Redesigning a nanobody against the tRNA-binding domain of phenylalanine-tRNA ligase

The surface covered by this nanobody was a patchwork of strands, loops and bits of helix, with hydrophobic side chains lying among glycines and charged residues. It belonged to the tRNA-binding domain of the phenylalanine-tRNA ligase beta subunit from Lactobacillus johnsonii. All structures and outcomes here were computed predictions, untested by experiment.

Target sequence: AEGLKKIVVGHILECEDIEGTHLHKCQVDVGEEEPIQIVCGAPNVAAGEDVIVALHGARIAGNEKIKRGKIRGIKSNGMICGLQEIGFEDKVVPAKYADGIFVFPKDADVKPGEEVY

Starting nanobody: EVQLVESGGGLVQPGGSLTLSCAASGSISSIDYMAWYRQAPGKKRELVAEINSGGSTKYMDSVKGRFTISRDNAKNSVYLQMNSLRAEDTAVYYCAAEVKFGVSVVTEHWGQGTLVTVSS

In silico complex, binder last:
């Protein structure tokens, strides 16, 4: 579907708590000249992880288009995804990933910016 | 799209009470945070009360002991019980929410507001 080419591998370079919230301000290498800043509310987000990133303009499950935004005054330029957000139904998602983002295994040999699909 | 709809505003005498309601609709996994803001004529919008997903609440000083924020997660709704109302509570009250879609997307939404007038 339209927008699937904007769902790529990202590498989380920095992941800082946003004071007073459960949110994290992340700097994510997506294969571009500069990392992008993404605000993420998932409990398992951390620096050093390889993750699935929906870039600006990508469409995720439910045909939701990813837009640049601001939350708590902090800009967010994408989305770090769980499996449900890229179209997997809850009943087929392993429990390990049911309440969080998908993290590639360390041996997965993925690179920032590679298309997912 | 997520929408927030406020209700419950109106005209009330000093010392009276009102309950404001705000219902969220749309594609919602959960609501991480809900709050009430208000804006009086000629003044900046101010945070009145907030409640997080775990039920923890905070209030601006001038409303402590008079206002109570609560939420009903099954109905995706937040309420503001306003007691012992004073003229300075006159304002348009706005509902705000940080809404989670899926496991990580958090978006900020605002209602259109409901007017509360406290006057003799």
């Amino acid at each position: 579907a339209e927008g699937l080419k904007k769902i790529v591998v990202g590498h989380i370079l920095e992941c800082e708590d946003i004071e007073g919230t459960h949110l994290h301000k992340c700097q994510v290498d997506v294969g571009e000249e500069e990392p992008i800043q993404i605000v993420c509310g998932a409990p398992n987000v951390a620096a050093g992880e390889d993750v699935i990133v929906a870039l600006h303009g990508a469409r995720i499950a439910g045909n939701e288009k990813i837009k640049r935004g601001k939350i708590r005054g902090i800009k967010s330029n994408g989305m770090i995804c769980g499996l449900q957000e890229i179209g997997f139904e809850d009943k087929v998602v392993p429990a390990k990933y049911a309440d969080g983002i998908f993290v590639f295994p360390k041996d997965a040999d993925v690179k920032p910016g590679e298309e997912v699909y | 799209e997520v929408q927030l709809v406020e209700s419950g505003g109106g005209l009330v005498q000093p010392g009276g009470s009102l309950t404001l309601s705000c219902a969220a609709s749309g594609s919602i996994s959960s609501i991480d945070y809900m709050a009430w803001y208000r804006q009086a004529p000629g003044k900046k919008r101010e945070l009145v009360a907030e409640i997080n997903s775990g039920g923890s609440t905070k209030y601006m000083d001038s409303v402590k002991g008079r206002f109570t924020i609560s939420r009903d997660n099954a109905k995706n709704s937040v309420y503001l019980q306003m007691n012992s109302l004073r003229a300075e509570d006159t304002a348009v009250y706005y509902c705000a929410a940080e809404v989670k879609f899926g496991v990580s997307v958090v978006t900020e939404h605002w209602g259109q507001g409901t007017l509360v007038t406290v006057s003799s």

Numbering ran sequentially along each chain, without an antibody scheme. Each candidate was made from the best nanobody up to that point, called the parent sequence.

The first candidate had three replacements in the CDR3 loop: arginine in place of Lys100, lysine in place of Val103 and tyrosine in place of Val105. Lys100 had hydrogen-bonded to the backbone of target Gly41, Val103 had rested on target Asp99, Gly100 and Ile101, and Val105 on target Met79. The candidate was predicted to bind far more tightly and became the parent sequence. Arg100 kept the hydrogen bond and also lay against Gly41, Lys103 formed a salt bridge with target Asp99, and Tyr105 spanned target Ile66 and Met79. Charge pairing and wider hydrophobic coverage probably helped, though their shares could not be separated.

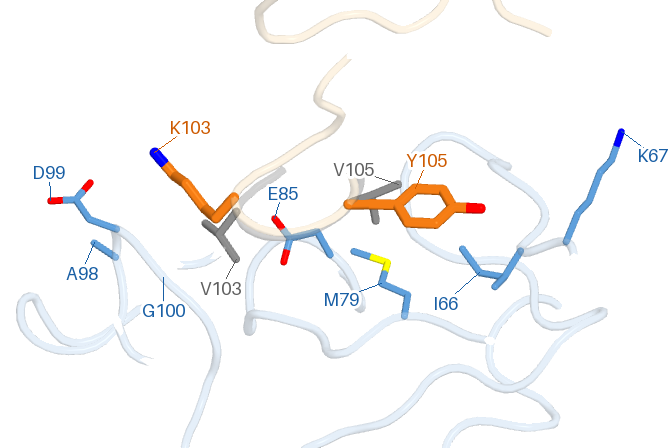
Lysine in place of Val103 and tyrosine in place of Val105 near target Ile66, Met79 and Asp99, with old side chains gray, new ones orange and target residues blue. Dashes in these pictures mark polar contacts in a single prediction; the discussion ignores those that don't recur across predictions.

Next came threonine in place of Gly102, which had only grazed target Glu85. This ranked lower. Thr102 met target Met79 and Glu85, but binder Phe101 lost target Ile60 and binder Ser104 lost target Ala42. A side chain here may have disturbed the loop's shape.

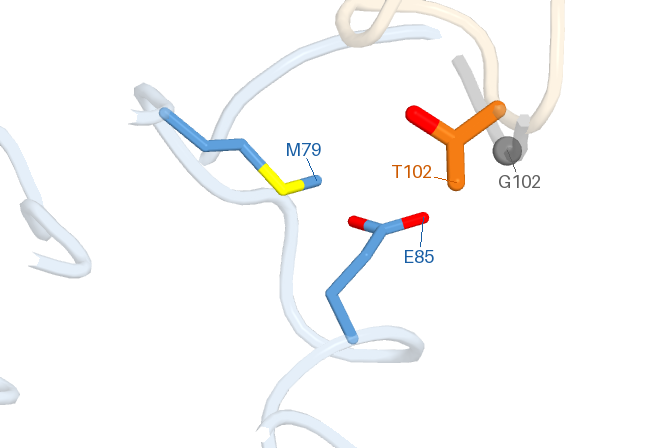
Threonine in place of Gly102, with target Met79 and Glu85.

The third candidate combined isoleucine in place of Glu98, lysine in place of Arg100 and threonine in place of Ser104. Glu98 had formed a salt bridge with target Arg72, while the other two had hydrogen-bonded to the target backbone at Gly41. The predicted effect was negative. Ile98 reached target Leu23 and Thr104 added target Gly100 and Ile101, but Lys100 made only faint contact. Losing the arginine's hold may have outweighed the extra packing.

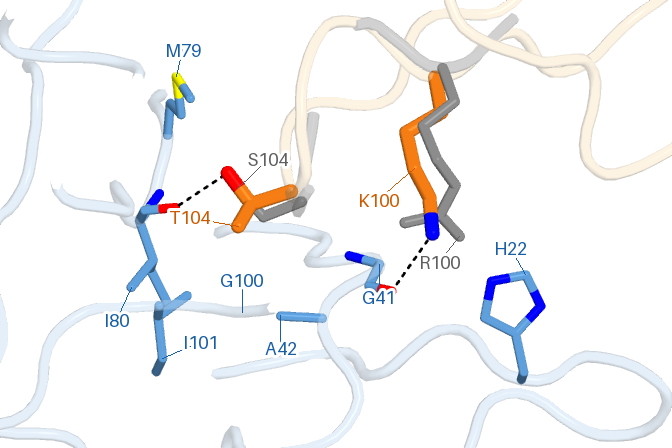
Threonine in place of Ser104 and lysine in place of Arg100, near target His22, Gly41, Ala42 and Ile101.

Serine in place of Arg100, the residue lying against target Gly41, was then tried alone. The calculation disfavored it. Ser100 found no lasting partner, and binder Ser104 and Val106 lost their packing against target Ala42 and Ile71, respectively. Serine was presumably too short to reach the target backbone.

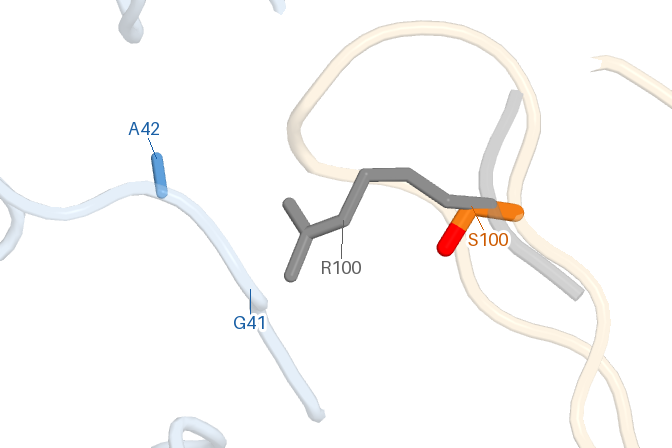
Serine in place of Arg100, with target Gly41 and Ala42.

Another candidate carried glutamine in place of Arg100, valine in place of Phe101 and glycine in place of Tyr105. On the target, the arginine had held Gly41, the phenylalanine Ile60 and Glu64, and the tyrosine Ile66 and Met79. It was a poorer predicted binder. Gln100 had no stable contact, Val101 lay on target Met79, and Gly105 merely brushed it. Removing two aromatic rings and the arginine likely left less surface buried.

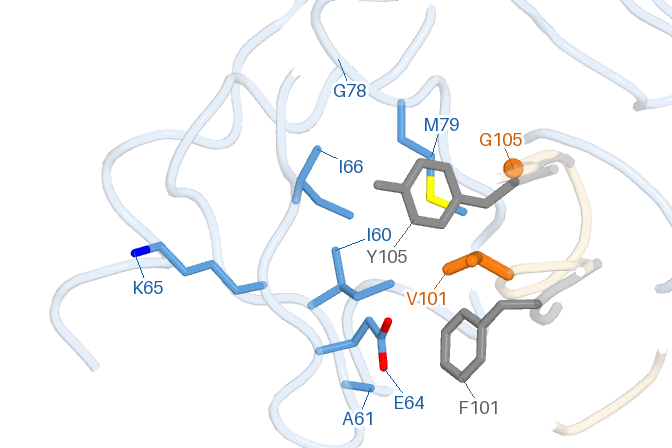
Valine in place of Phe101 and glycine in place of Tyr105, near target Ile60, Glu64, Ile66 and Met79.

The sixth candidate had valine in place of Tyr105, lysine in place of Val106 and tyrosine in place of Thr107. Tyr105 had covered target Ile66 and Met79, Val106 had sat against target Leu23 and Ile71, and Thr107 had skimmed that same Ile71. It ranked far lower. No reliable bound arrangement emerged, so there were no new contacts to read. A charged lysine facing hydrophobic side chains was one plausible cause.

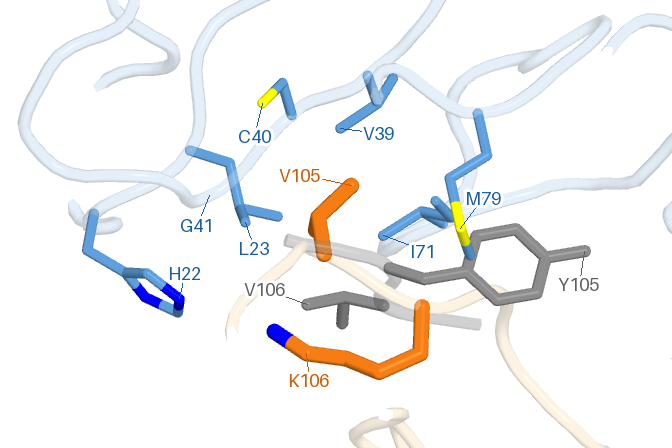
Valine in place of Tyr105 and lysine in place of Val106, near target Leu23, Ile71 and Met79.

Phenylalanine in place of Ser104 followed. The serine had nestled against target Ala42 and hydrogen-bonded to the target backbone at Gly41 and Ile80. This candidate was predicted to bind far more weakly, and it could not be placed on the target with confidence. The rigid ring may have been too bulky for the space.

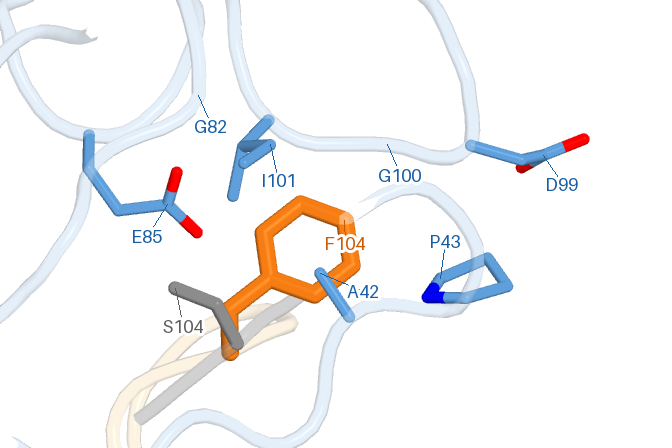
Phenylalanine in place of Ser104, near target Ala42, Glu85 and Ile101.

The eighth candidate brought threonine in place of Ser27 in CDR1, isoleucine in place of Phe101 and serine in place of Thr107. Phe101 had leaned on target Ile60 and Glu64, whereas Ser27 and Thr107 had only glancing contact with target Glu64 and Ile71, respectively. The predicted effect was strongly negative. Thr27 gained a hydrogen bond to target Glu64, but Ile101 scarcely reached target Met79, and binder Tyr105 lost target Ile66. The missing ring, which may have supported the tyrosine, was the likeliest explanation.

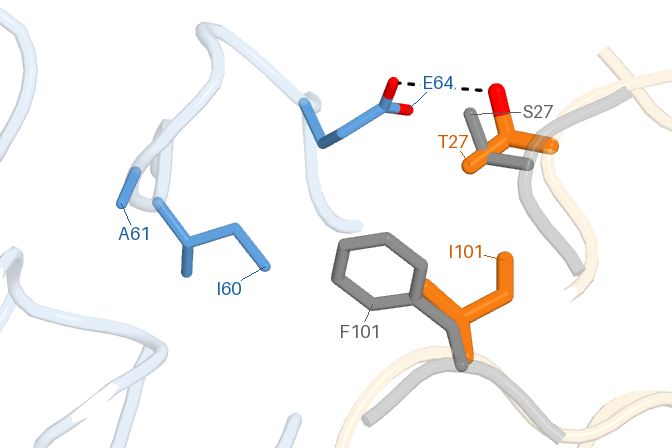
Isoleucine in place of Phe101 and threonine in place of Ser27, with target Ile60, Ala61 and Glu64.

Leucine in place of Glu98 changed a residue that had touched target Ile71 and paired with target Arg72. The result was a poorer predicted binder. Leu98 contacted target Leu23 and Ile71 but left Arg72, which formed a salt bridge with binder Glu50 instead. That exchange apparently did not make up for the lost packing and charge pairing at position 98.

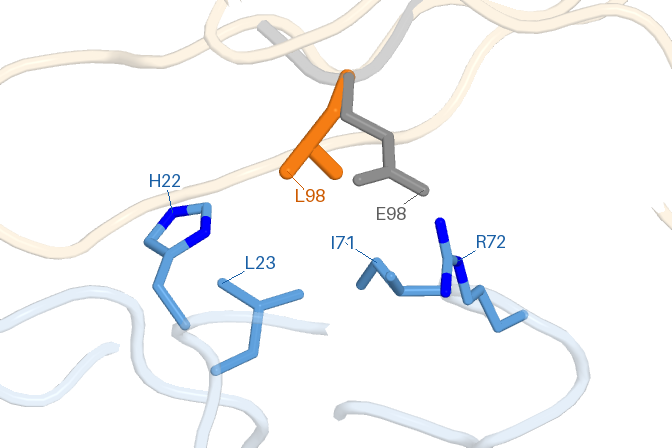
Leucine in place of Glu98, near target Leu23, Ile71 and Arg72.

The tenth candidate joined threonine in place of Ser27, threonine in place of Ser104 and asparagine in place of Tyr105. Ser27 had been at the fringe of target Glu64, Ser104 against target Ala42, and Tyr105 across target Ile66 and Met79. It was heavily disfavored by the calculation. Thr27 stayed marginal and Thr104 added target Gly100 and Ile101, while Asn105 kept only Met79. A small polar side chain was probably a poor cover for that hydrophobic patch.

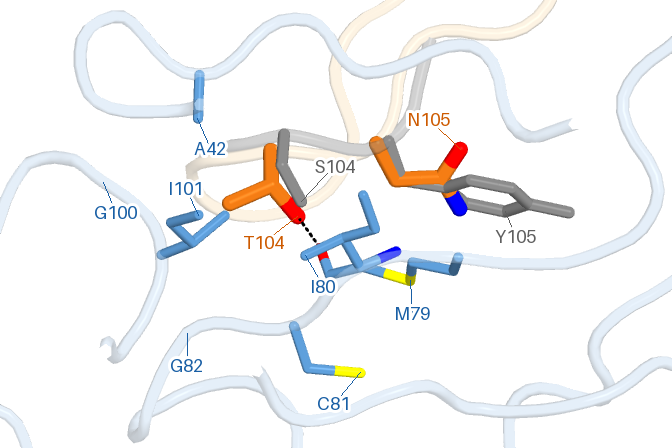
Threonine in place of Ser104 and asparagine in place of Tyr105, near target Ala42, Met79 and Ile101.

Histidine in place of Gly102 revisited the position at the edge of target Glu85. Predicted binding was weaker. His102 settled against Glu85 and no contacts were lost, so the contacts did not explain the result. As with threonine, the loop may have needed glycine's backbone freedom.

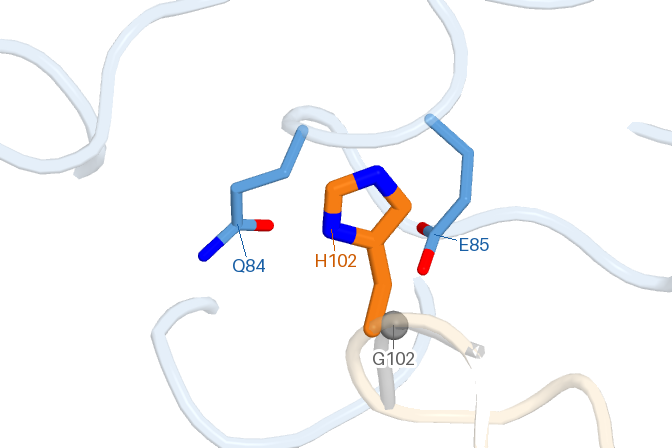
Histidine in place of Gly102, with target Gln84 and Glu85.

Valine in place of Thr107 exchanged a hydroxyl for a methyl on a residue that had hardly met target Ile71. The candidate ranked lower. Val107 brushed target Gly69, Lys70 and Ile71, and binder Glu108 gained a backbone hydrogen bond with that lysine. Nothing in these contacts accounted for the drop.

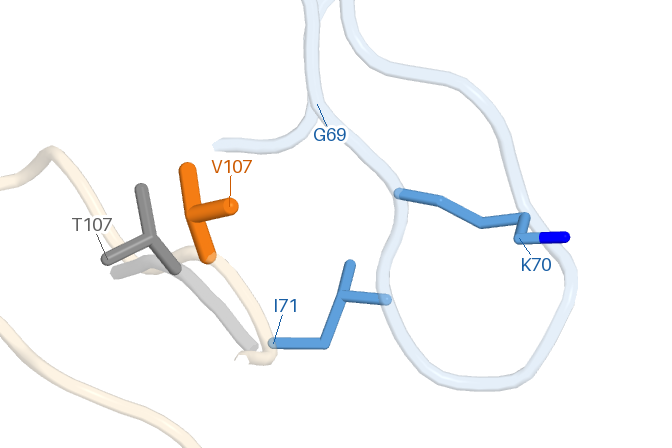
Valine in place of Thr107, with target Gly69, Lys70 and Ile71.

The thirteenth candidate had isoleucine in place of Glu98, leucine in place of Ser104 and isoleucine in place of Val106. On the target, the glutamate had engaged Ile71 and Arg72, the serine Gly41, Ala42 and Ile80, and the valine Leu23 and Ile71. The calculation favored it, and all three replacements entered the parent sequence.

Ile98 still lay against target Ile71 and Arg72, without the salt bridge. Leu104 gave up the serine's hydrogen bonds, made one from its backbone to target Glu85, and contacted target Ala42, Glu85, Gly100 and Ile101. Ile106 extended to target Val39 and Cys40, while binder Asp32 and Tyr33 gained contacts with target His22 and Thr21, respectively. Fuller hydrophobic packing probably outweighed several lost contacts nearby, although no single replacement could be credited.

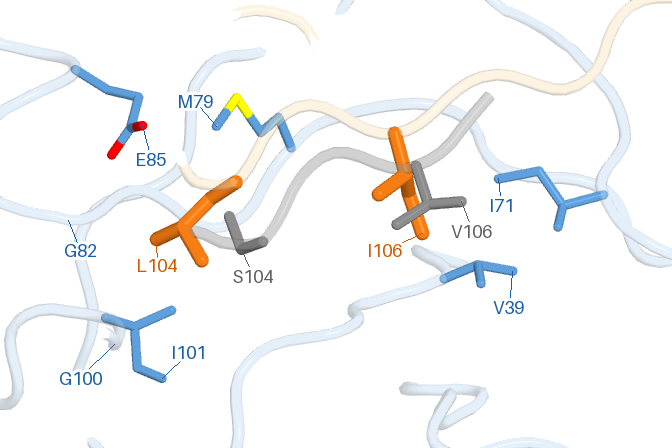
Leucine in place of Ser104 and isoleucine in place of Val106, near target Val39, Ile71, Glu85 and Ile101.

The next candidate altered CDR1 and CDR2, with glutamate in place of Asp32, glutamine in place of Tyr33 and tryptophan in place of Glu50. Asp32 and Tyr33 had both packed against and hydrogen-bonded to target His22, and Glu50 had paired with target Arg72. It was a far poorer predicted binder. Glu32 kept a bond to target His22 and Gln33 bonded to target Gly20 and Arg72, but Trp50 simply rested on Gly20, and binder Lys58 lost its bond to that glycine. The loss of the salt bridge and of the packing around the histidine may both have mattered.

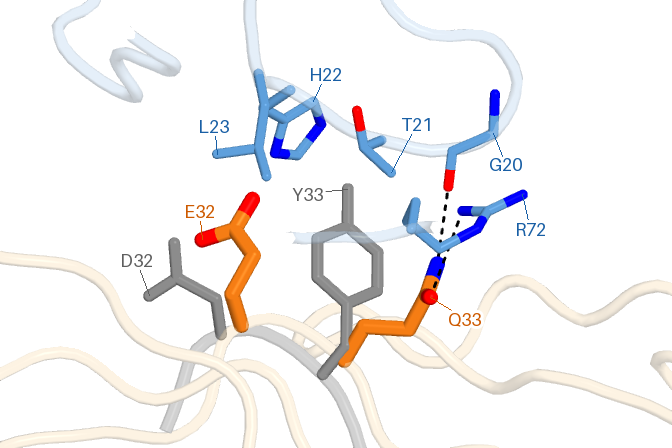
Glutamine in place of Tyr33 and glutamate in place of Asp32, near target Gly20, His22, Leu23 and Arg72.

Then came asparagine in place of Lys103, valine in place of Tyr105 and phenylalanine in place of Glu108. In this parent sequence, Lys103 had touched target Gln84, Tyr105 had covered target Ile60, Glu64, Ile66 and Met79, and Glu108 had lain on target Ile71 and bonded to the backbone of target Arg72. The candidate ranked far lower and gave no trustworthy complex. Losing the tyrosine's broad footprint was a reasonable suspect, though the other replacements could have contributed.

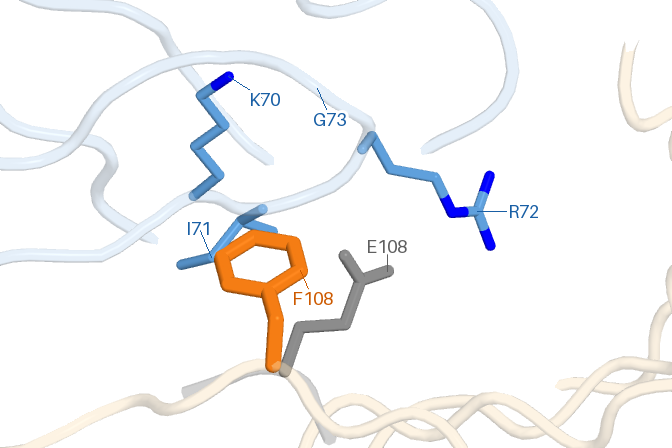
Phenylalanine in place of Glu108, laid onto the parent sequence's pose, near target Lys70, Ile71, Arg72 and Gly73.

The sixteenth candidate carried glutamate in place of Phe101, arginine in place of Lys103 and valine in place of Leu104. On the target, the phenylalanine had touched Gly62 and Glu64, the lysine Gln84, and the leucine Ala42, Glu85, Gly100 and Ile101. It was predicted to bind much more weakly. Arg103 gained hydrogen bonds and a salt bridge with target Glu85, but Glu101 sat close to the like-charged target Glu64, and Val104 reached only target Met79 and Glu85. Repulsion and reduced packing likely overwhelmed whatever the arginine offered.

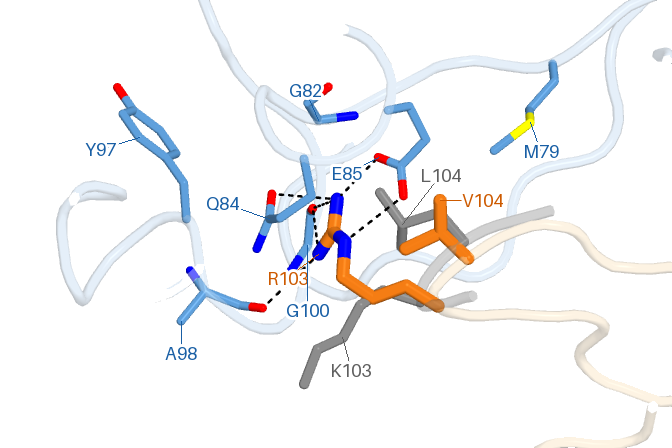
Arginine in place of Lys103 and valine in place of Leu104, near target Met79, Gln84, Glu85 and Ala98.

Aspartate in place of Glu50 shortened the side chain that had formed a salt bridge with target Arg72. The predicted effect was positive, and the replacement was kept. Asp50 made the same salt bridge, so the contacts offered no clear reason. Perhaps the shorter side chain gave up less flexibility in forming it.

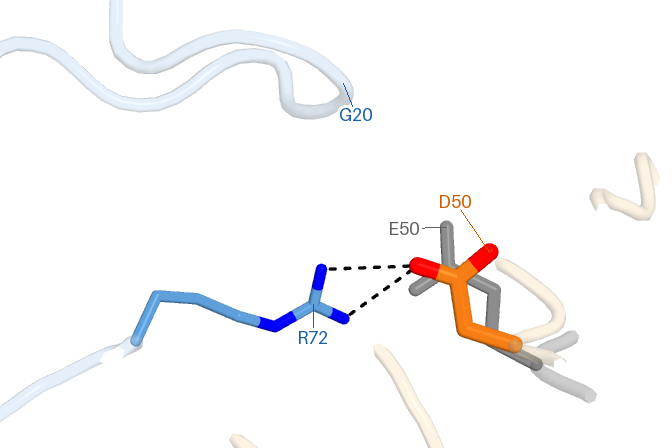
Aspartate in place of Glu50, with target Gly20 and Arg72.

That candidate was the best overall, ranking far higher than the start and giving a confidently predicted interface. It differed from the starting nanobody by Asp50, Ile98, Arg100, Lys103, Leu104, Tyr105 and Ile106.

Final nanobody: EVQLVESGGGLVQPGGSLTLSCAASGSISSIDYMAWYRQAPGKKRELVADINSGGSTKYMDSVKGRFTISRDNAKNSVYLQMNSLRAEDTAVYYCAAIVRFGKLYITEHWGQGTLVTVSS

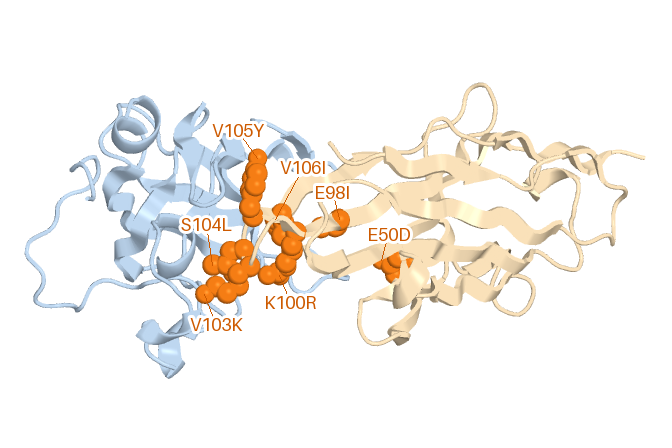
The whole final complex, with the target pale blue, the binder pale orange and side chains that differ from the start as orange spheres.

Against this target, the predictions favored a CDR3 with a hydrophobic center. Aromatic binder residues Phe101 and Tyr105 together covered the region around target Ile60, Glu64, Ile66 and Met79. Three aliphatic residues were favored as a set: Ile98 against target Ile71 and Arg72, Leu104 against target Ala42 and Ile101, and Ile106 against target Leu23, Val39, Cys40 and Ile71. Around them, the preferred binder had a long Arg100 reaching the backbone of target Gly41, a short acidic Asp50 paired with target Arg72, and Asp32 and Tyr33 hydrogen-bonding to target His22. Binder Lys58, Lys103 and Glu108 added bonds to the target backbone, though none was tested alone.

The predictions disfavored threonine or histidine in place of binder Gly102, leucine at 98, serine at 100, phenylalanine at 104 and valine at 107. They also went against combinations that removed either CDR3 aromatic ring, put an acid beside target Glu64, or placed lysine at binder position 106. Added contacts were often not enough, since several candidates gained them and still ranked lower.